User: What chemical problem does this site on Prp, the ribosomal processing cysteine protease from Erysipelotrichaceae, pose for a nanobody?

Model: The site runs across helices and strands, mixing nonpolar side chains with small polar residues and aspartates. A binder has to cover the greasy parts while leaving the polar groups a partner or access to water. All structures and outcomes here are model predictions, untested by experiment.

User: The target sequence is: MIYVYLNQKDRQIGSVKITGHADSTTETLDLVCAEVSAVSVGILNAIDTLCEGSCLIQMESGFVSIEVQSNSDTLQIILKTLVIQLETIINTNKKYIKMIRREV

The starting nanobody is: QVKLEESGGGLVQAGGSLRLSCAASGRTFGIVITGWFRQTPGKERELVAAIYSLFGSTHYADSVKGRFTISRDNAKSTVYLQMNSLKPEDTAVYYCAALSYPRLREYWGPGTQVTVSS

Backbone model:
């Protein structure tokens, strides 16, 4: 099961955290894990390219964390795009991935 | 600055097995993909197998599916390629490569020779 933790305040994203265990015993779970991994890597590269230094980023096995340090309109568009992409994956894979939203 | 070092190559008879290791050192946090490539003289490097760091999702070239398995040991910062049912066509220099955040920089090991004799 993959969990997406989204912290927001006044419709501004403060953090996105993705966690879970990739058990390779299920081909559908492997596919969802690959999709989430590709989207995450792409967004990390977009943040670094377009909004360098704006986020504290941690990436480890089973965990990626993006925490806003220096907000901007450009960064919020990138982060909202990530959330939209993750929601697209969730809509067809509800057994494998969930989003947990928190207003801070 | 990531440094990769392959080991486990050598000479093996057709039908045999080898396990390659790719040890990563330096600033290994930020590695997002690790892969094995192979190259024969006069040909371009080809992807053999890859693994994502986030969830361990894998990809294999069609020519090695069912025979090769990529895996990882996160505690050792090491990625493995288990090669079973080896064929003479698998003879190549095998390279470990990693893509690392930020900017998806490429890092390559020096390569290890695998020779499969009939």
């Amino acid at each position: 099961m993959i969990y997406v933790y989204l912290n927001q305040k006044d419709r501004q994203i403060g953090s996105v955290k993705i966690t879970g265990h990739a058990d390779s015993t299920t081909e559908t779970l492997d596919l969802v894990c690959a999709e989430v991994s590709a989207v995450s890597v792409g967004i990390l590269n977009a943040i670094d390219t377009l909004c360098e230094g704006s986020c504290l980023i941690q990436m480890e096995s089973g965990f990626v964390s993006i925490e806003v340090q220096s907000n901007s309109d450009t960064l919020q568009i990138i982060l909202k795009t990530l959330v939209i992409q993750l929601e697209t994956i969730i809509n067809t894979n509800k057994k494998y991935i969930k989003m947990i939203r928190r207003e801070v | 600055q990531v440094k990769l070092e392959e080991s486990g190559g050598g000479l093996v008879q057709a039908g045999g097995s080898l396990r390659l290791s790719c040890a990563a050192s330096g600033r290994t946090f930020g590695i997002v993909i690790t892969g094995w490539f192979r190259q024969t003289p006069g040909k371009e490097r080809e992807l053999v197998a890859a693994i994502y760091s986030l969830f361990g999702s894998t990809h294999y070239a069609d020519s090695v599916k069912g025979r090769f398995t990529i895996s990882r040991d996160n505690a050792k910062s090491t990625v493995y390629l288990q090669m079973n049912s080896l064929k003479p066509e698998d003879t190549a220099v095998y390279y470990c490569a990693a893509l690392s955040y930020p900017r998806l920089r490429e890092y390559w090991g020096p390569g290890t020779q695998v020779t499969v004799s009939s």

Numbering runs sequentially along each chain, without an antibody scheme. What happens with the binder swaps F55I and Y101W?

Model: The variant is predicted to bind more weakly, so the start remains the best design so far. Binder F55, in CDR2, rests against target I2, I18, T19, G20, A22, C33, V36 and G62. Binder Y101, in CDR3, lies on target L44, D48 and I57. Isoleucine may underfill one spot or tryptophan crowd the other, but the variant's placement is too uncertain to say.

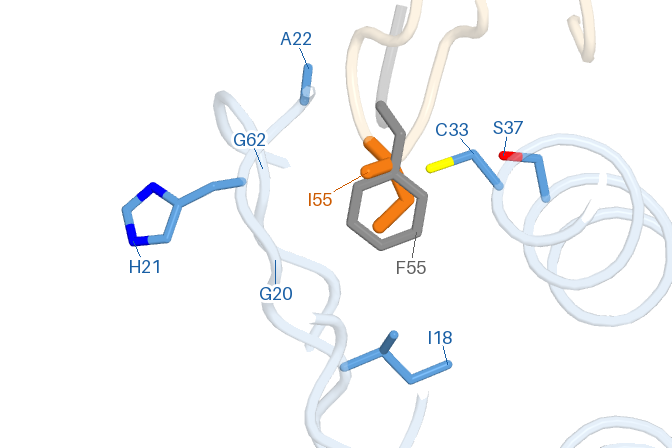
F55I is shown near target I18, G20 and C33, with the old side chain gray, the new one orange and target residues blue. Here and below, any dashes link polar atoms that lie close in one sampled model; a bond that most other predictions lack is treated as absent in the text.

User: The next step pairs L54S with Y101E.

Model: It comes out behind the start in the prediction. Binder L54, in CDR2, covers target G62, F63 and V64, and its backbone hydrogen-bonds to that of G62. Serine offers less nonpolar surface, while glutamate at 101 could repel target D48. Both are inferences, since no reliable pose emerges.

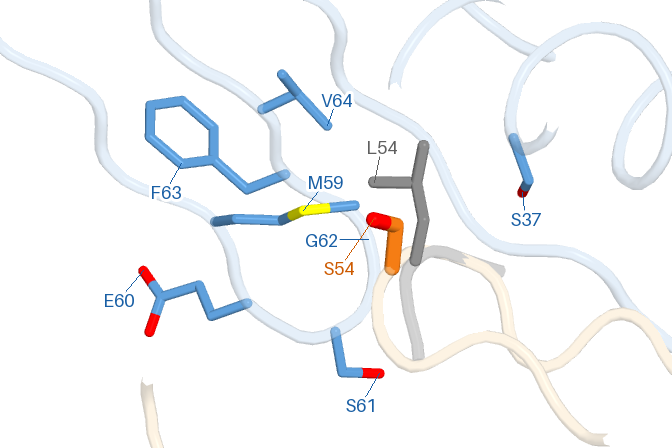
L54S is shown beside target G62, F63 and V64.

User: How about V32A with F55L?

Model: Weaker binding is predicted. Binder V32, in CDR1, touches target V41 and M59. Both swaps keep nonpolar character but shrink the side chain, which may leave gaps, though the new contacts are unresolved.

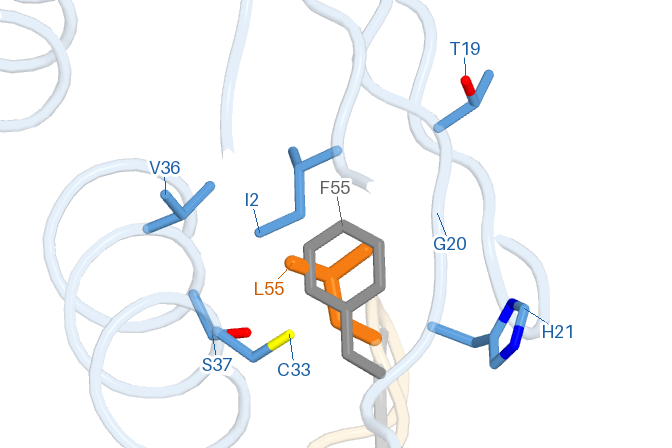
F55L is shown among target I2, C33 and V36.

User: And Y52F, L54F and Y101F together?

Model: The trio falls behind in the prediction. Binder Y52, in CDR2, lies along the target helix at S37, A38 and V41. Both tyrosines lose their hydroxyls and position 54 gains a bulky ring. With no dependable pose, the cost cannot be assigned.

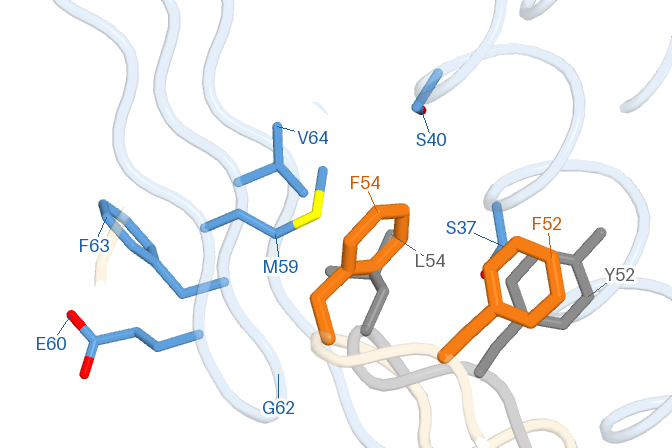
L54F and Y52F are shown near target S37, M59 and F63.

User: What about Y52D and L54R?

Model: This variant is predicted to bind more weakly, and its position on the target is unclear. Charges replace the side chains covering target V41 and V64. Burying a charge means stripping away its water, a cost these nonpolar neighbours are unlikely to repay.

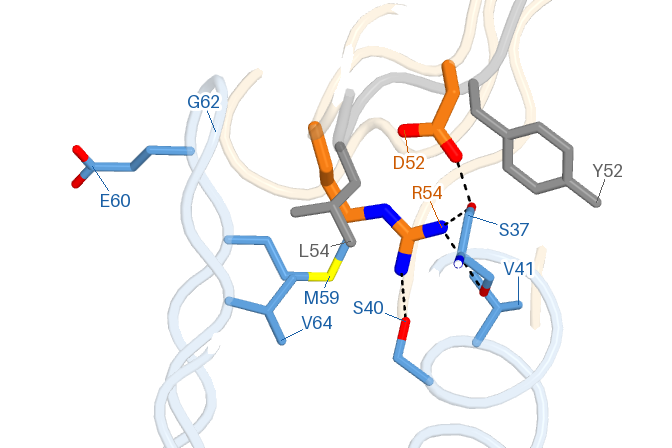
L54R and Y52D are shown near target V41, E60 and V64.

User: What do F55P and Y101H do?

Model: The prediction puts them behind the start, without settling on a pose. Proline removes the ring beside target I18 and V36 and constrains the CDR2 backbone. Histidine is smaller and more polar than tyrosine, so it may suit target L44 and I57 less well.

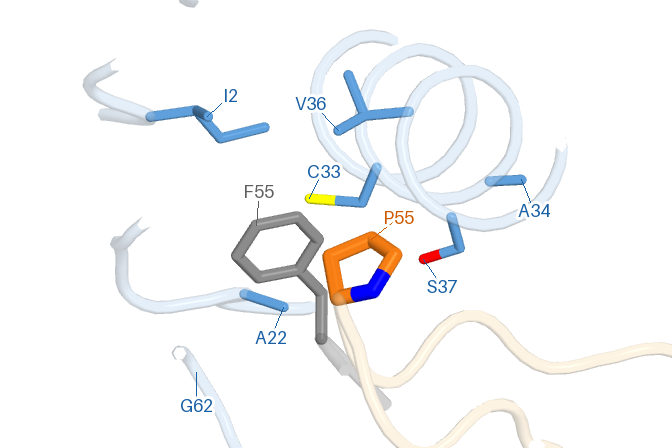
F55P, overlaid on the earlier pose, is shown near target A22, C33 and V36.

User: Suppose CDR3 takes Y101I and P102L.

Model: Binding is expected to weaken. Binder P102 only grazes target D48, but its rigidity may help aim the ring at 101 toward target L44 and I57. This step removes both ring and restraint, and the resulting contacts are uncertain.

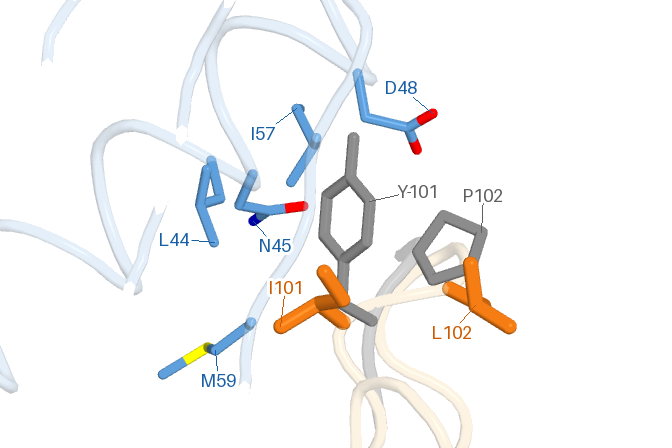
Y101I and P102L, overlaid on the earlier pose, are shown near target L44, D48 and I57.

User: What about S53N, L54F and F55Y in CDR2?

Model: They come out behind in the prediction. Binder S53 just brushes target S61 and G62. All three side chains grow, and tyrosine brings a hydroxyl into the largely nonpolar surroundings of F55. Crowding is plausible, although no trustworthy pose confirms it.

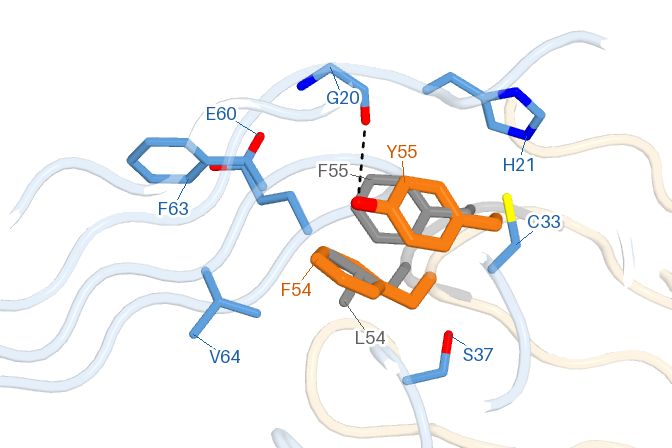
F55Y and L54F are shown near target G20, C33 and F63.

User: How do V32K and G56S fare?

Model: Predicted binding is weaker, with no clear placement. Lysine puts a charge where valine meets target V41 and M59. Binder G56 has no lasting target contact, but glycine allows backbone turns that serine may resist.

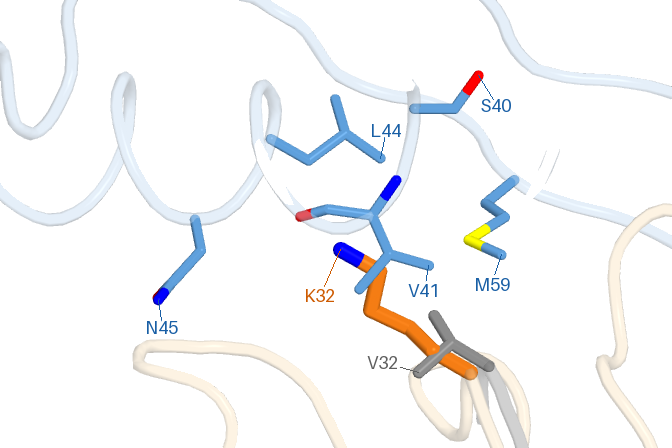
V32K is shown near target V41, L44 and M59.

User: And F55H, S57D and P102G?

Model: That combination is predicted to bind far more weakly. Binder S57, in CDR2, rests on target A34 and hydrogen-bonds to its backbone. Aspartate there might repel target D30, histidine makes position 55 more polar, and glycine loosens CDR3. These costs could add up, but the new arrangement is unresolved.

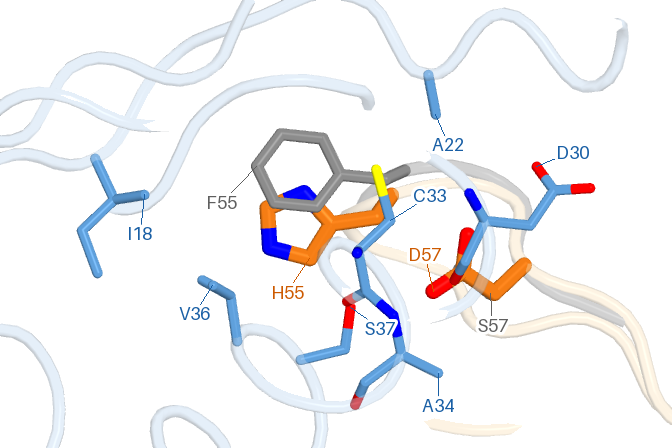
F55H and S57D, overlaid on the earlier pose, are shown near target D30, A34 and V36.

User: What if F55L comes with S57P?

Model: The pair trails the start in the prediction. Proline has no hydroxyl to offer the backbone of target A34, and leucine lacks the flat face of phenylalanine. Either could matter, as the model cannot place the variant with confidence.

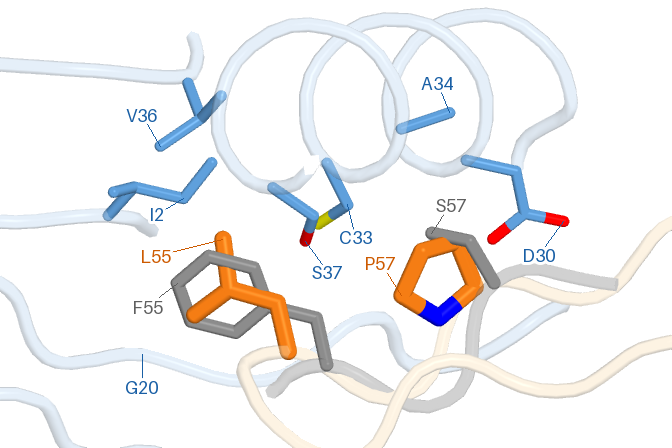
F55L and S57P are shown near target C33, A34 and V36.

User: What about G30R and I33D in CDR1?

Model: The variant is predicted to bind more weakly. Neither original residue keeps up a contact with the target and the new pose is uncertain, so contacts don't explain it. Aspartate in place of isoleucine might disturb the nanobody's own packing.

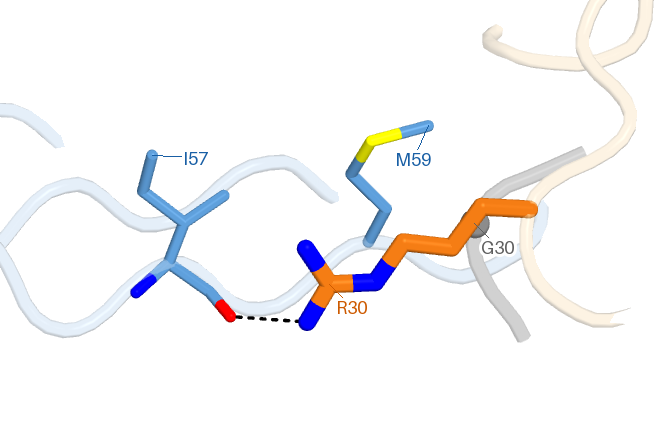
G30R is shown near target I57 and M59.

User: How does F55M do alongside L104E?

Model: It comes out behind in the prediction, lacking a well-defined pose. Methionine is nonpolar but more flexible than the ring it replaces. Binder L104, in CDR3, leans on target N45, and glutamate there would add negative charge to a helix already carrying D48.

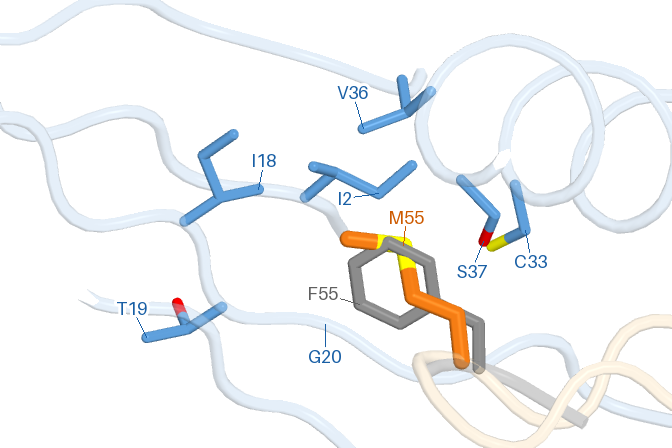
F55M is shown among target I2, I18 and V36.

User: And V32G with Y101E?

Model: The model expects weaker binding. Glycine removes the side chain touching target V41 and M59, while glutamate swaps a ring for an acid beside target D48. Lost nonpolar cover and repulsion are both plausible, though the placement is unreliable.

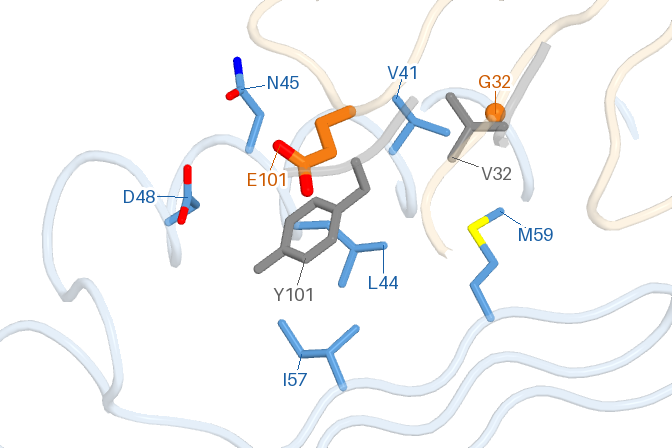
Y101E and V32G, overlaid on the earlier pose, are shown near target V41, D48 and M59.

User: What comes of F55Y, Y101F and L104V?

Model: The prediction places them behind the start. Position 55 gains a hydroxyl near target I18, position 101 loses one, and position 104 has less reach toward target N45. The pose is too doubtful to single out a cause.

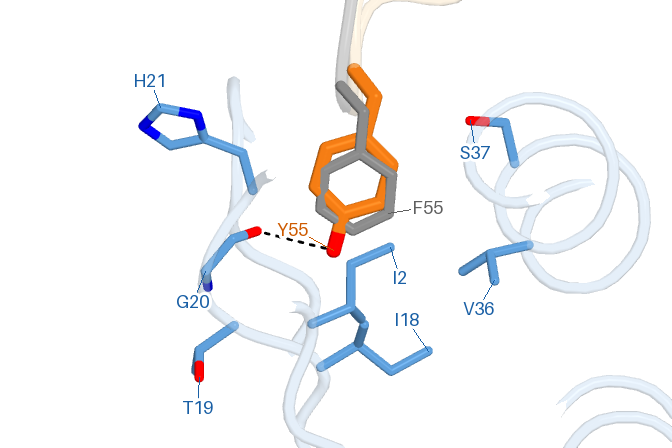
F55Y is shown among target I18, G20 and V36.

User: What about F29S with Y101F?

Model: This variant is predicted to bind more tightly, and it becomes the best design so far. Binder F101 keeps the tyrosine's contacts with target L44, D48 and I57, so the hydroxyl appears dispensable. In CDR1, binder F29 has no stable target contact, whereas S29 skims target M59.

Neither swap can take sole credit. Y101F also appears in two losing steps, which suggests that its companions matter.

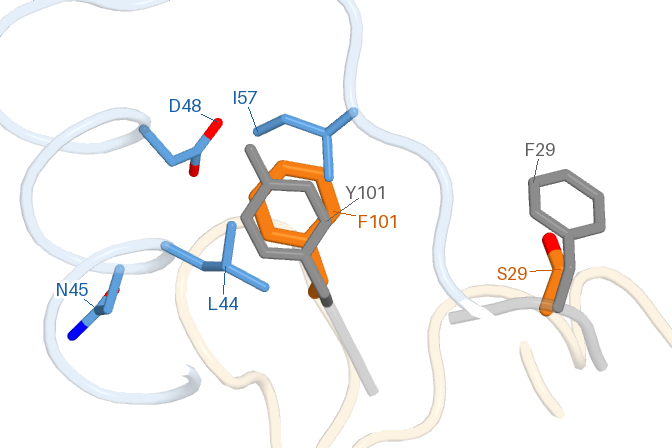
Y101F and F29S are shown with target L44, D48 and I57.

User: On that design, what do G30R and S57G do?

Model: They come out ahead in the prediction, and both are carried forward. Binder R30 lightly reaches target I57 and M59. Binder G57 gives up the serine's hydrogen bond to target A34 and only brushes D30, C33 and A34.

The neighbours shift too. Binder F55 gains a backbone hydrogen bond to target S37 and a contact with F63. Binder L54 trades its packing on target G62 and F63 for M59, which binder V32 leaves. Glycine may let CDR2 settle differently, though arginine could also contribute. The earlier loss with G30R may therefore reflect I33D or the different background.

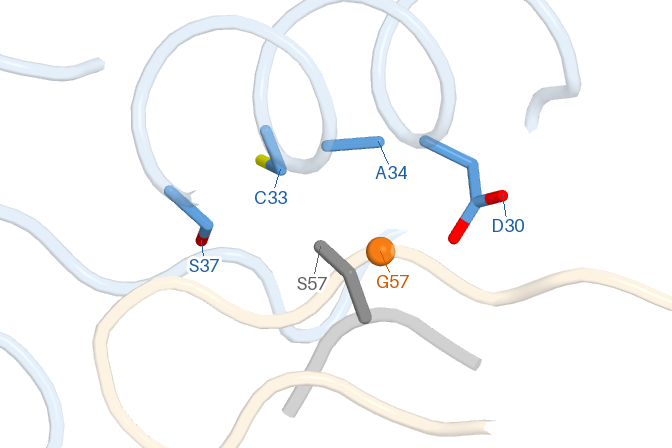
S57G is shown beside target D30, C33 and A34.

User: What happens on adding L54I, S100V and E106Q?

Model: Tighter binding is predicted, making this the best design so far. Binder I54 keeps leucine's contacts with target M59 and V64 and the backbone bond to G62, and it restores packing on G62 and F63. Binder F55 loses its bond to target S37.

Isoleucine branches close to the backbone, which may fit this patch more snugly. Positions 100 and 106 in CDR3 make no sustained target contact before or after, but they could alter loop shape or charge, so the gain belongs to the set.

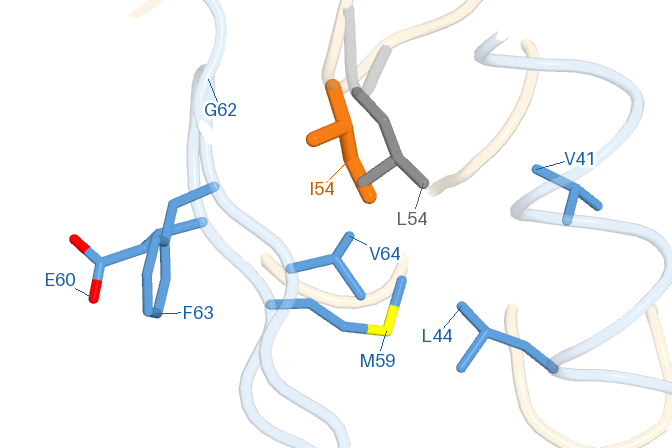
L54I is shown beside target M59, G62, F63 and V64.

User: And F55L with G57P on top of those?

Model: That variant is predicted to bind far more weakly, so both swaps are dropped. In the best design so far, binder F55 touches target I18, T19, V36, G62, F63 and V64. Leucine keeps only V36, moving to I2, G20 and C33 and forming a backbone bond with A22. Binder P57 presses on target C33, A34 and S37.

Binder V32 regains target M59, but R30 loses it, and Y52 loses target A34 and A38. A smaller side chain and a stiffer loop seem to displace CDR2, and the new contacts evidently do not compensate.

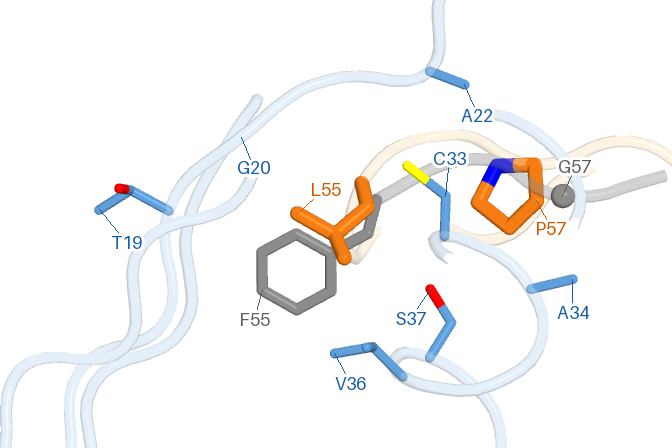
F55L and G57P are shown near target A22, C33, A34 and V36.

User: Which design is best overall?

Model: The one carrying F29S, G30R, L54I, S57G, S100V, Y101F and E106Q. It comes out far ahead of the start in the prediction, with moderate confidence in its interface.

Its sequence is: QVKLEESGGGLVQAGGSLRLSCAASGRTSRIVITGWFRQTPGKERELVAAIYSIFGGTHYADSVKGRFTISRDNAKSTVYLQMNSLKPEDTAVYYCAALVFPRLRQYWGPGTQVTVSS

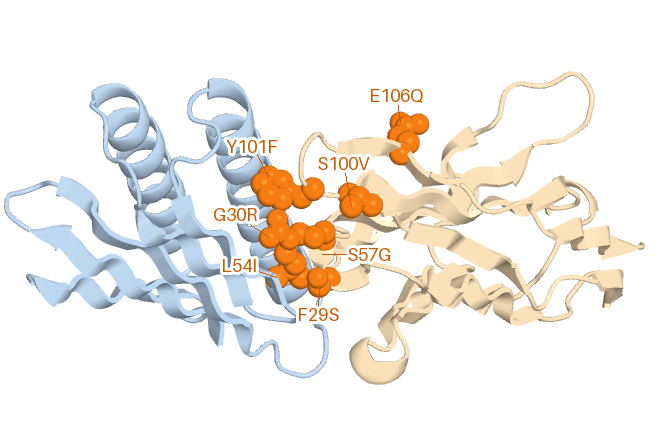
The final complex is shown with the target pale blue, the binder pale orange and changed side chains as orange spheres.

User: So what does this target want from a binder?

Model: The predictions favor a nonpolar and aromatic core. Binder F55 sits against target I18, V36, F63 and V64, and every variant replacing it falls behind, although always with other swaps. Beside it, a branched aliphatic residue at 54 covers target M59 and G62 to V64, while Y52 and V32 cover target V41. In CDR3, a phenyl ring at 101 meets target L44, I57 and M59, and L104 rests on N45.

Hydrogen bonds surround this core. Binder R30 bonds to the backbone of target I57, T58 to target D30, and framework N74 to target S61. The binder backbone at 54, 56 and 103 engages target G62, S37 and D48 respectively.

The predictions also favor glycine at binder 57 over proline or aspartate, and disfavor charges at 32, 52, 54, 101 and 104, as well as a shrunken side chain at 32. Because all swaps come in groups, these preferences remain inferences about the individual positions.